Variants of a minibinder against a putative phage repressor

The target was a putative phage repressor protein from Arcobacteraceae.

Target sequence: MTAGKRLKKARDYVGLTQSEFAEQFSLKWDKIKNIETETHKLNPDFAEMIEQKYSISGWWLLTGKGDMLLNKDSKLQNETNSNLVNISYFKDTYAAAGAGAINFDKAPMVMAFDKDFLKVQLGITVFKHLHIIHAIGNSMYPTIQTGEMLFVNPFENEEFKIRDKDIYVINTPNGVLVKRIKIHPIKPIYILVSDNPQDEDITLEGDDFKACTIIGRVIGHFNKL

Starting minibinder: MSEELRRQLRARKEQARAIIAAQERAGGTGELAEEIRRMMQQLMAGLRVLVPELRRAGPTKEEIFRELQELAEPGEVILVDALAFKIRKLLRE

Here is the predicted structure of the unmutated complex.
């Protein structure tokens, strides 16, 4: 297993995309891509930064020897339980709070979920790099209720393609929103639709759309009672 | 860098080689964990003597890494990187 493949394995364990992982270190996504594709070498300084942030062995990253994880409790979540999926839970990140960008600067809590639970109870069949965040507010009522856990498929996993009429988590200059996106059939216009009839739709065109960042598609939700 | 510092770096390189060889014999399990832990403790003890001397020589991380690369024999790039990683950790303490 090459250093690039070990980096990918570590990143998969943390549950972040290449872009999200790069952002944690103030790097561009192509820096991660180039290491994972063996175009560039994983240097010792970066291995140390990864170890410090995630308790993943820098020695293992560089040599392939020893254990990937420094912590015994983390080994209980290892790949020998192939029916489990590790999902990144960003408990300090919530939609519609009106406060700035989603904070990926903190390491997420890694939670293990049973694949059968995700499929049967939530209808989720995509498992790679999923995120959990909390819904706040009523804009998607009754489809999504405030406080629900939202299972988010990162936009990068879908090749940055918007699916018409699907629900998205959107980072805007004024806050994080959860909205249904309607794509205008002819013009380069996106309509952010609130399922709550008391809320107004938001039309995005031109530079307004460029000011927004799509985080990902809501593929499931769960109300913790 | 003095010849004494170079000799110390070579000694730490051979300790790192022995650790990697022991880890390879363990096959990625923890069955040799006590032996490997002791070997790593010995490497770190040697580095804790060496790193202050490197600091007195006025090192940047890039200068230390360059010297380690010059000590690398063919096929030792990974070994030297692993040693550089341990040295960089100690330099930040």
């Amino acid at each position: 297993m090459t250093a690039g493949k070990r980096l990918k394995k570590a990143r998969d364990y943390v549950g972040l995309t290449q872009s999200e992982f790069a952002e944690q270190f103030s790097l561009k996504w192509d820096k991660i891509k180039n290491i994972e594709t063996e175009t560039h070498k994983l240097n010792p300084d970066f291995a140390e930064m990864i170890e410090q942030k995630y308790s993943i062995s820098g020695w293992w990253l560089l040599t392939g020897k020893g254990d990937m994880l420094l912590n015994k409790d983390s080994k209980l979540q290892n790949e020998t339980n192939s029916n489990l999926v590790n999902i990144s839970y960003f408990k300090d990140t919530y939609a519609a709070a009106g406060a700035g960008a989603i904070n990926f600067d903190k390491a997420p809590m890694v939670m293990a979920f049973d694949k059968d639970f995700l499929k049967v109870q939530l209808g989720i069949t995509v498992f790679k790099h999923l995120h959990i965040i909390h819904a706040i507010g009523n804009s998607m009522y009754p489809t999504i209720q405030t406080g629900e856990m939202l299972f988010v498929n990162p936009f990068e996993n879908e090749e940055f393609k918007i699916r018409d009429k699907d629900i998205y988590v959107i980072n805007t200059p004024n806050g994080v929103l959860v909205k249904r996106i309607k794509i205008h059939p002819i013009k380069p216009i996106y309509i952010l639709v609130s399922d709550n009839p008391q809320d107004e739709d938001i039309t995005l065109e031109g530079d307004d759309f460029k000011a927004c960042t799509i985080i990902g598609r809501v593929i499931g939700h769960f109300n913790k009672l | 860098m003095s010849e004494e510092l170079r000799r110390q770096l070579r000694a730490r390189k051979e300790q790192a080689r022995a650790i990697i060889a022991a880890q390879e014999r363990a096959g990625g399990t923890g069955e040799l964990a006590e032996e490997i832990r002791r070997m790593m403790q010995q490497l770190m003890a040697g580095l804790r003597v060496l790193v202050p001397e490197l600091r007195r020589a006025g090192p940047t991380k890039e200068e230390i890494f360059r010297e380690l690369q010059e000590l690398a024999e063919p096929g030792e790039v990974i070994l030297v990187d692993a040693l550089a990683f341990k040295i960089r950790k100690l330099l930040r303490e």

Every structure, and every verdict on whether a swap helped, hurt or preserved binding, was computed rather than measured.

I20W, in the binder's first helix, was predicted to weaken binding relative to the starting design, which served as the reference. The swap replaced a branched aliphatic side chain with a much larger indole ring. Neither sequence could be placed reliably on the target, so contacts could not explain the result.

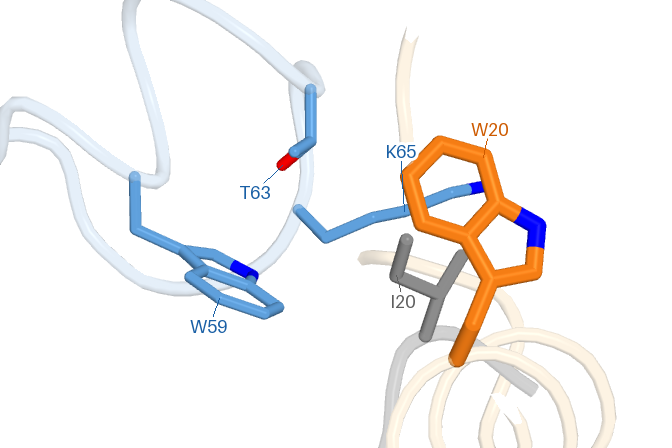
The I20W swap with target Trp59, Thr63 and Lys65, showing the old side chain in gray, the new one in orange and target residues in blue. Throughout, dashed lines are the polar contacts of just the one model drawn; a bond that most other predictions lack is treated as absent in the text.

With A16M/Q23E, predicted affinity decreased. This mutant added a long hydrophobic side chain and a negative charge to helix 1. Its position on the target was as uncertain as that of the reference, and the loss could not be assigned to either swap. Both were dropped.

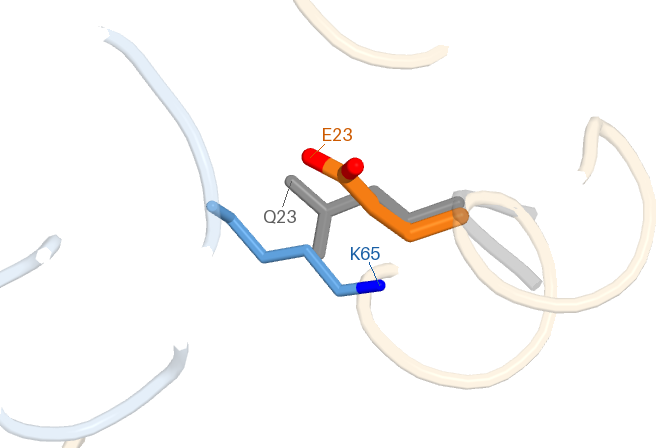
The Q23E swap with target Lys65, the old binder superimposed on the new pose.

The K89N mutant was less likely to bind, by the model. In helix 4 it exchanged a long, positively charged side chain for a short, neutral amide. Asparagine generally suits a helix less well than lysine, but with no dependable pose for either design, the cause remained open. The starting design stayed the reference.

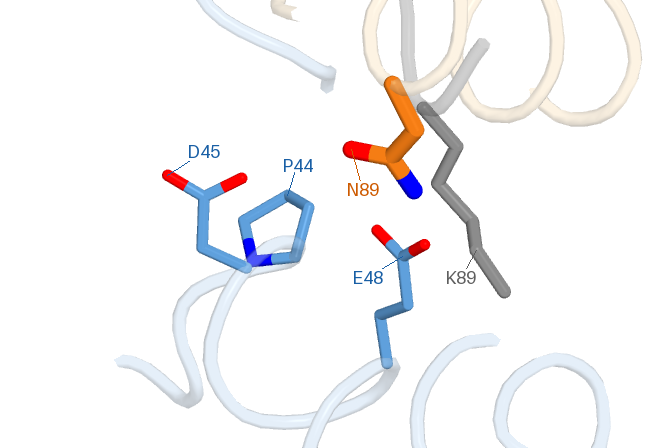
The K89N swap with target Pro44, Asp45 and Glu48, the old binder overlaid on the new pose.

F65Y, in helix 3, was predicted to strengthen binding greatly. The binder now took up a well-defined position, in which its Tyr65 formed a hydrogen bond with target Lys41. Tyrosine differs from phenylalanine only by a hydroxyl group, so that polar link plausibly helped fix the binder's orientation while preserving the aromatic ring. This mutant became the reference.

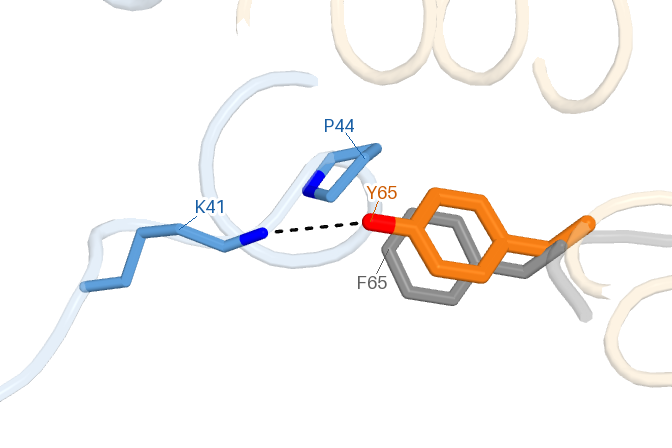
The F65Y swap with target Lys41 and Pro44.

R88P lowered predicted affinity and was not kept. In helix 4, binder Arg88 had rested against target Pro44 and Asp45 and formed a salt bridge with the aspartate, whereas proline made no lasting contact. Binder Phe85 also lost target Trp59, and binder Arg92 lost target Glu48, although binder Ile20 and Leu43 gained contacts with target Lys65 and Trp59, respectively. Proline lacks the backbone amide hydrogen that a helix uses, so it probably disturbed helix 4 as well as removing the charge pair.

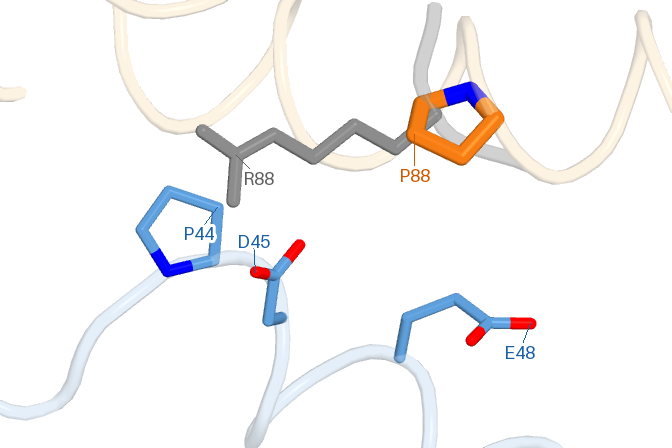
The R88P swap with target Pro44, Asp45 and Glu48.

For K86L/R88Q, predicted affinity increased sharply. Binder Leu86 lay against target Trp59, as the lysine had, but offered the indole an uncharged, hydrophobic neighbor. Binder Gln88 kept the contact with target Pro44 and replaced the salt bridge to Asp45 with a hydrogen bond to that residue's backbone. Binder Tyr65 also settled against Pro44. Either swap, or both, could have produced the gain, and the pair was carried forward in the new reference.

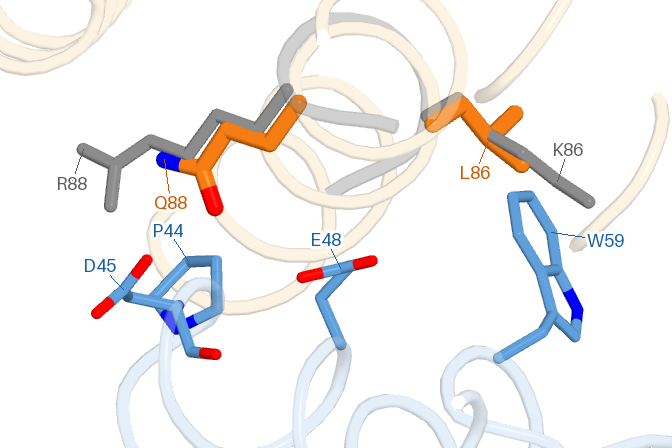
The R88Q and K86L swaps with target Pro44, Asp45, Glu48 and Trp59.

A82L/Q88K left the design far less likely to bind, by the model. Binder Ala82 had sat against target Trp59, and leucine reached Thr63 as well. Binder Lys88 formed a salt bridge with target Asp45 and touched Glu48, giving up glutamine's backbone hydrogen bond and Pro44 contact. Although binder Leu43 gained Trp59, binder Ile20 and Phe85 lost it, and binder Lys61 lost its salt bridge to Asp45. Crowding around the tryptophan was one possible cause, but the two swaps were not separated, and neither was kept.

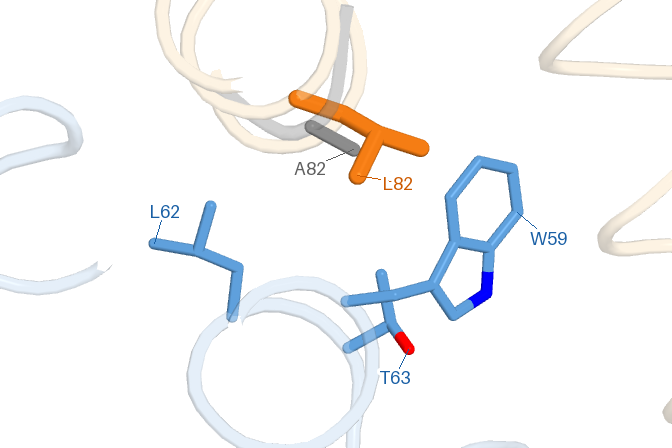
The A82L swap with target Trp59, Leu62 and Thr63.

A16V was predicted to strengthen binding. In helix 1, binder Ala16 had only grazed target Trp59, while valine made full contact with it. The two extra methyl groups probably filled spare room beside the ring, enough to outweigh valine's weaker preference for helices. The swap joined F65Y, K86L and R88Q in the reference.

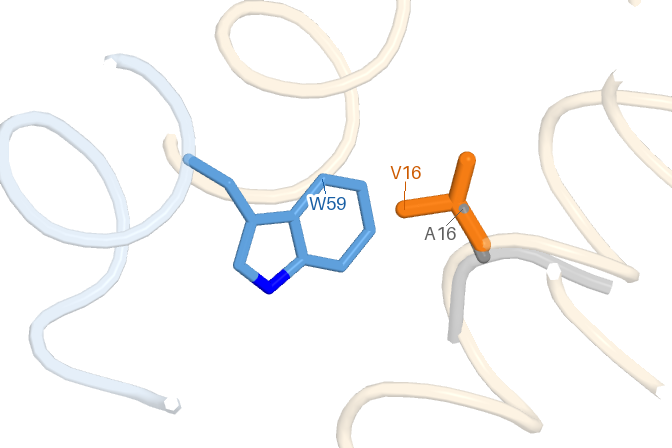
The A16V swap with target Trp59.

A82T caused a large decrease in predicted affinity and was discarded. Like leucine before it, binder Thr82 touched target Thr63 in addition to Trp59, and again binder Phe85 lost the tryptophan while binder Leu43 gained it. This time the swap stood alone. The same rearrangement with two chemically different side chains suggested that size was the difficulty, with little room at position 82 beyond alanine's methyl group.

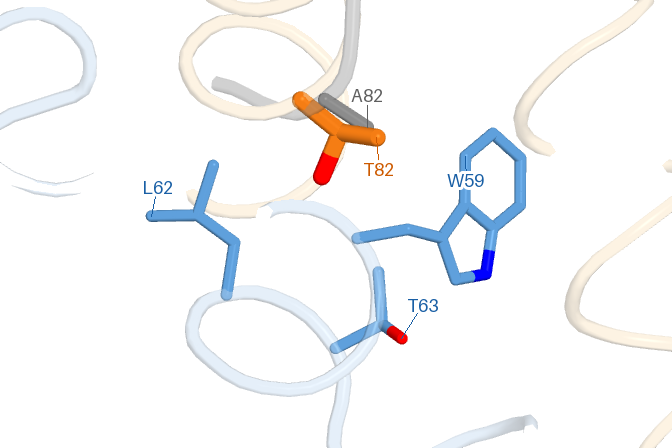
The A82T swap with target Trp59, Leu62 and Thr63.

Q23E/Q88S left predicted affinity about the same. Binder Glu23 reproduced glutamine's hydrogen bond to target Trp59 and its contact with target Lys65, as might be expected from a side chain of equal length that also accepts hydrogen bonds. Binder Ser88 no longer leaned on target Pro44, but it hydrogen-bonded to Asp45 and touched Glu48. Both swaps seemed tolerated, though opposing effects could have cancelled. The reference was unchanged.

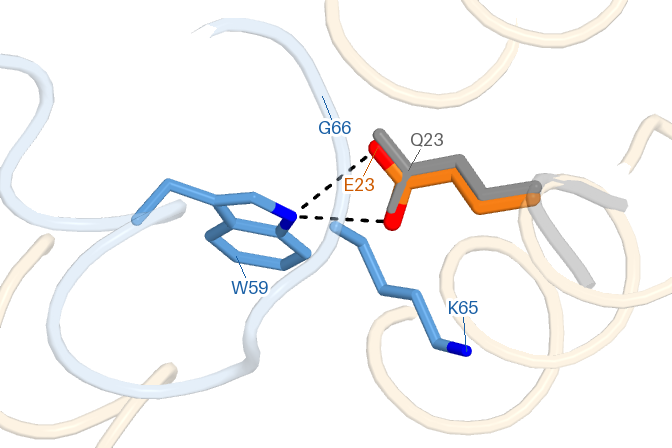
The Q23E swap with target Trp59, Lys65 and Gly66.

The M40Y mutant was about as likely to bind as the reference, by the model. Binder Met40 had reached from helix 2 to target Trp59, while tyrosine found no persistent partner on the target. Losing that contact at no evident cost suggested that Met40 was a minor member of the cluster around the tryptophan. The swap was not adopted.

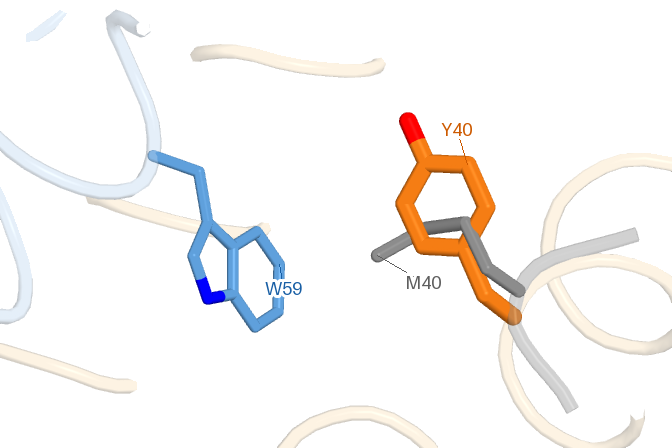
The M40Y swap with target Trp59.

Q23D/K89Y was predicted to weaken binding severely. Binder Asp23, one methylene shorter than glutamine, still touched target Lys65 but made no hydrogen bond to Trp59, and binder Ile19 and Ile20 also came away from that ring. Binder Tyr89 only brushed target Glu48 and Glu51, where lysine had formed a salt bridge with Glu51. The hydrogen bond from binder Gln88 shifted from the backbone of target Asp45 to its side chain. Shorter reach at 23 and lost charge at 89 were both plausible causes, and both swaps were dropped.

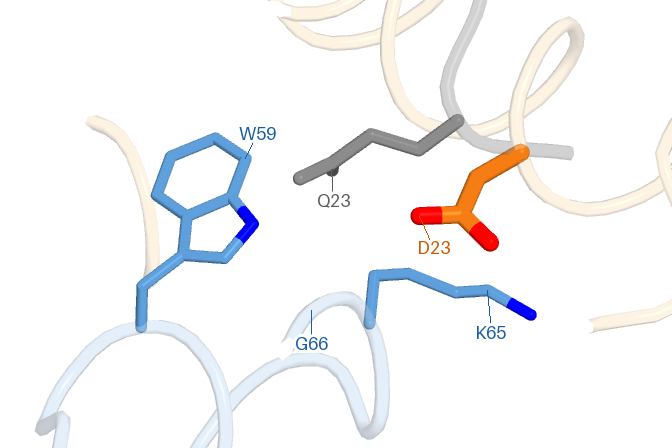
The Q23D swap with target Trp59, Lys65 and Gly66.

Predicted affinity fell steeply with L86W/Q88A. Binder Trp86 still met target Trp59, with much more bulk than leucine, and binder Gln23 gained packing there. Binder Ala88 touched only target Glu48, having no polar group to bond with Asp45. Binder Tyr65 lost both its hydrogen bond to target Lys41 and its contact with Pro44, and lay against Asp45 instead. The binder may have been pushed out of register by the large ring, loosened by the missing hydrogen bond, or both. The reference stood.

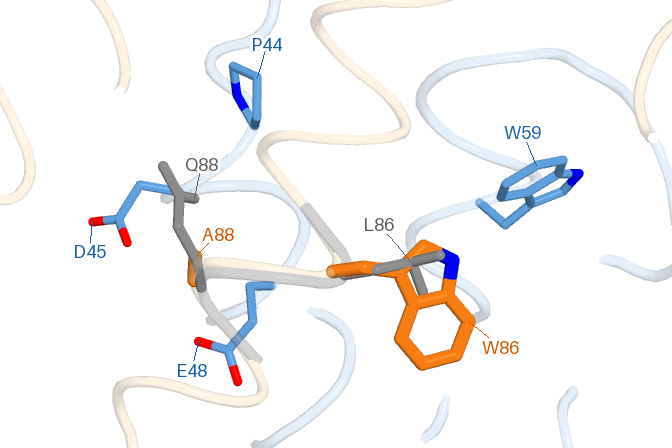
The Q88A and L86W swaps with target Pro44, Asp45, Glu48 and Trp59.

By the model, D81Y/L86I was much less likely to bind, and it was set aside. In the reference, binder Asp81 formed a salt bridge with target Lys41 and touched Pro44, while binder Leu86 lay against target Trp59. The mutant could not be positioned with any certainty. Replacing the small acid with a large neutral ring was a plausible cause, although isoleucine's branching near the backbone could also have mattered.

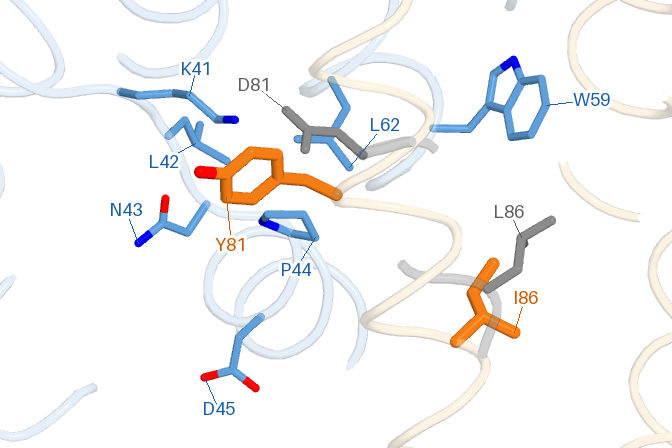
The D81Y and L86I swaps, laid onto the earlier design's pose, with target Lys41, Leu42, Asn43, Pro44, Asp45, Trp59 and Leu62.

I19V was predicted to leave binding essentially unchanged. Isoleucine and valine at this helix 1 position both rested against target Trp59, so the extra carbon of isoleucine apparently added little. The reference retained Ile19.

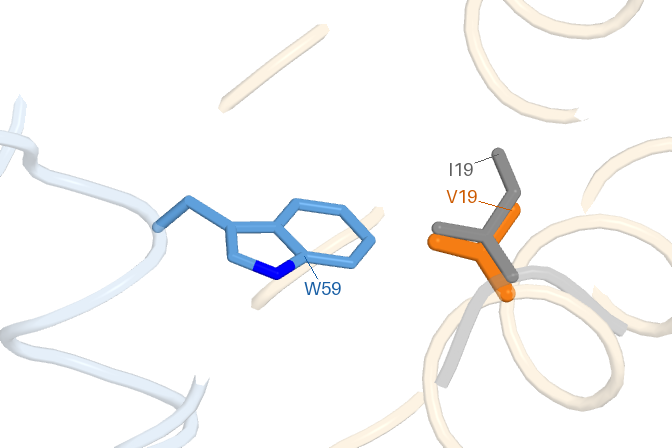
The I19V swap with target Trp59.

Y65A/D81E reduced predicted affinity by a wide margin and was rejected. Binder Tyr65 and Asp81 had both touched target Pro44 and engaged target Lys41, through a hydrogen bond and a salt bridge respectively. The mutant had no trustworthy placement. Alanine removed the ring and its hydroxyl, while glutamate kept the charge but moved it farther out. The loss was consistent with the earlier effect of F65Y, though a contribution from D81E could not be excluded.

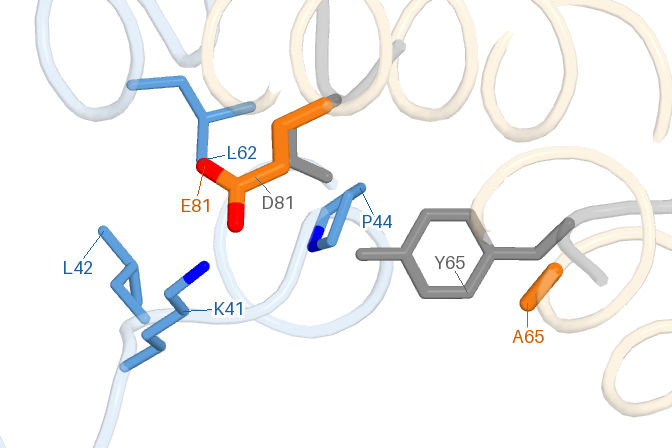
The D81E and Y65A swaps with target Lys41, Leu42, Pro44 and Leu62.

The best design overall was A16V/F65Y/K86L/R88Q, with a confidently modelled interface and far higher predicted affinity than the start.

Its sequence: MSEELRRQLRARKEQVRAIIAAQERAGGTGELAEEIRRMMQQLMAGLRVLVPELRRAGPTKEEIYRELQELAEPGEVILVDALAFLIQKLLRE

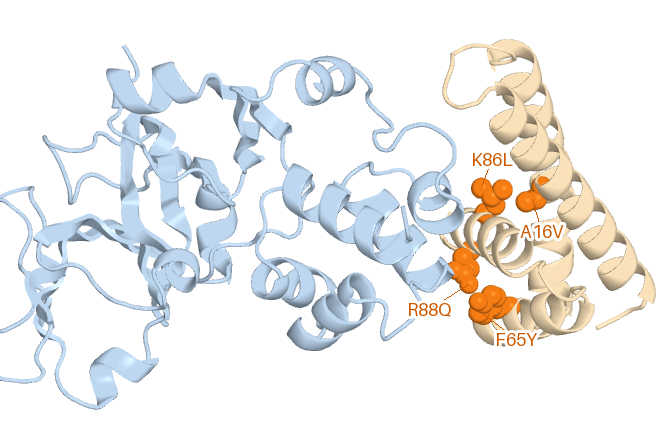
The whole final complex, with the target in pale blue, the binder in pale orange and side chains that differ from the start as orange spheres.

The predictions favored a closely fitted hydrophobic shell around target Trp59, built from binder Val16, Ile19 and Ile20 in helix 1 and Ala82, Phe85 and Leu86 in helix 4. Phe85 also spanned target Ala47, Glu48, Glu51, Gly58 and Leu62, while binder Ile78 covered target Thr63. Size appeared to matter locally: valine did better than alanine at 16, but alanine did far better than threonine at 82. Positions 19 and 40 tolerated the swaps tried. At 23, glutamine or glutamate was long enough to hydrogen-bond to the tryptophan.

Around this shell, the predictions favored polar partners for the target's charges. Binder Tyr65 and Asp81 held target Lys41 and lay against Pro44, and a neutral hydrogen-bonding side chain at binder position 88 met target Asp45. Binder Lys61, Lys89 and Arg92 paired with target Asp45, Glu51 and Glu48, respectively, and binder Glu24 with target Lys65, although only Lys89 among these four was varied.

The changes to avoid, by the model, were extra bulk at binder position 82, proline at 88 and, at least in the starting design, tryptophan at 20 or asparagine at 89. Paired swaps argued less directly against shortening 23, placing tryptophan at 86, or giving up Tyr65 or Asp81.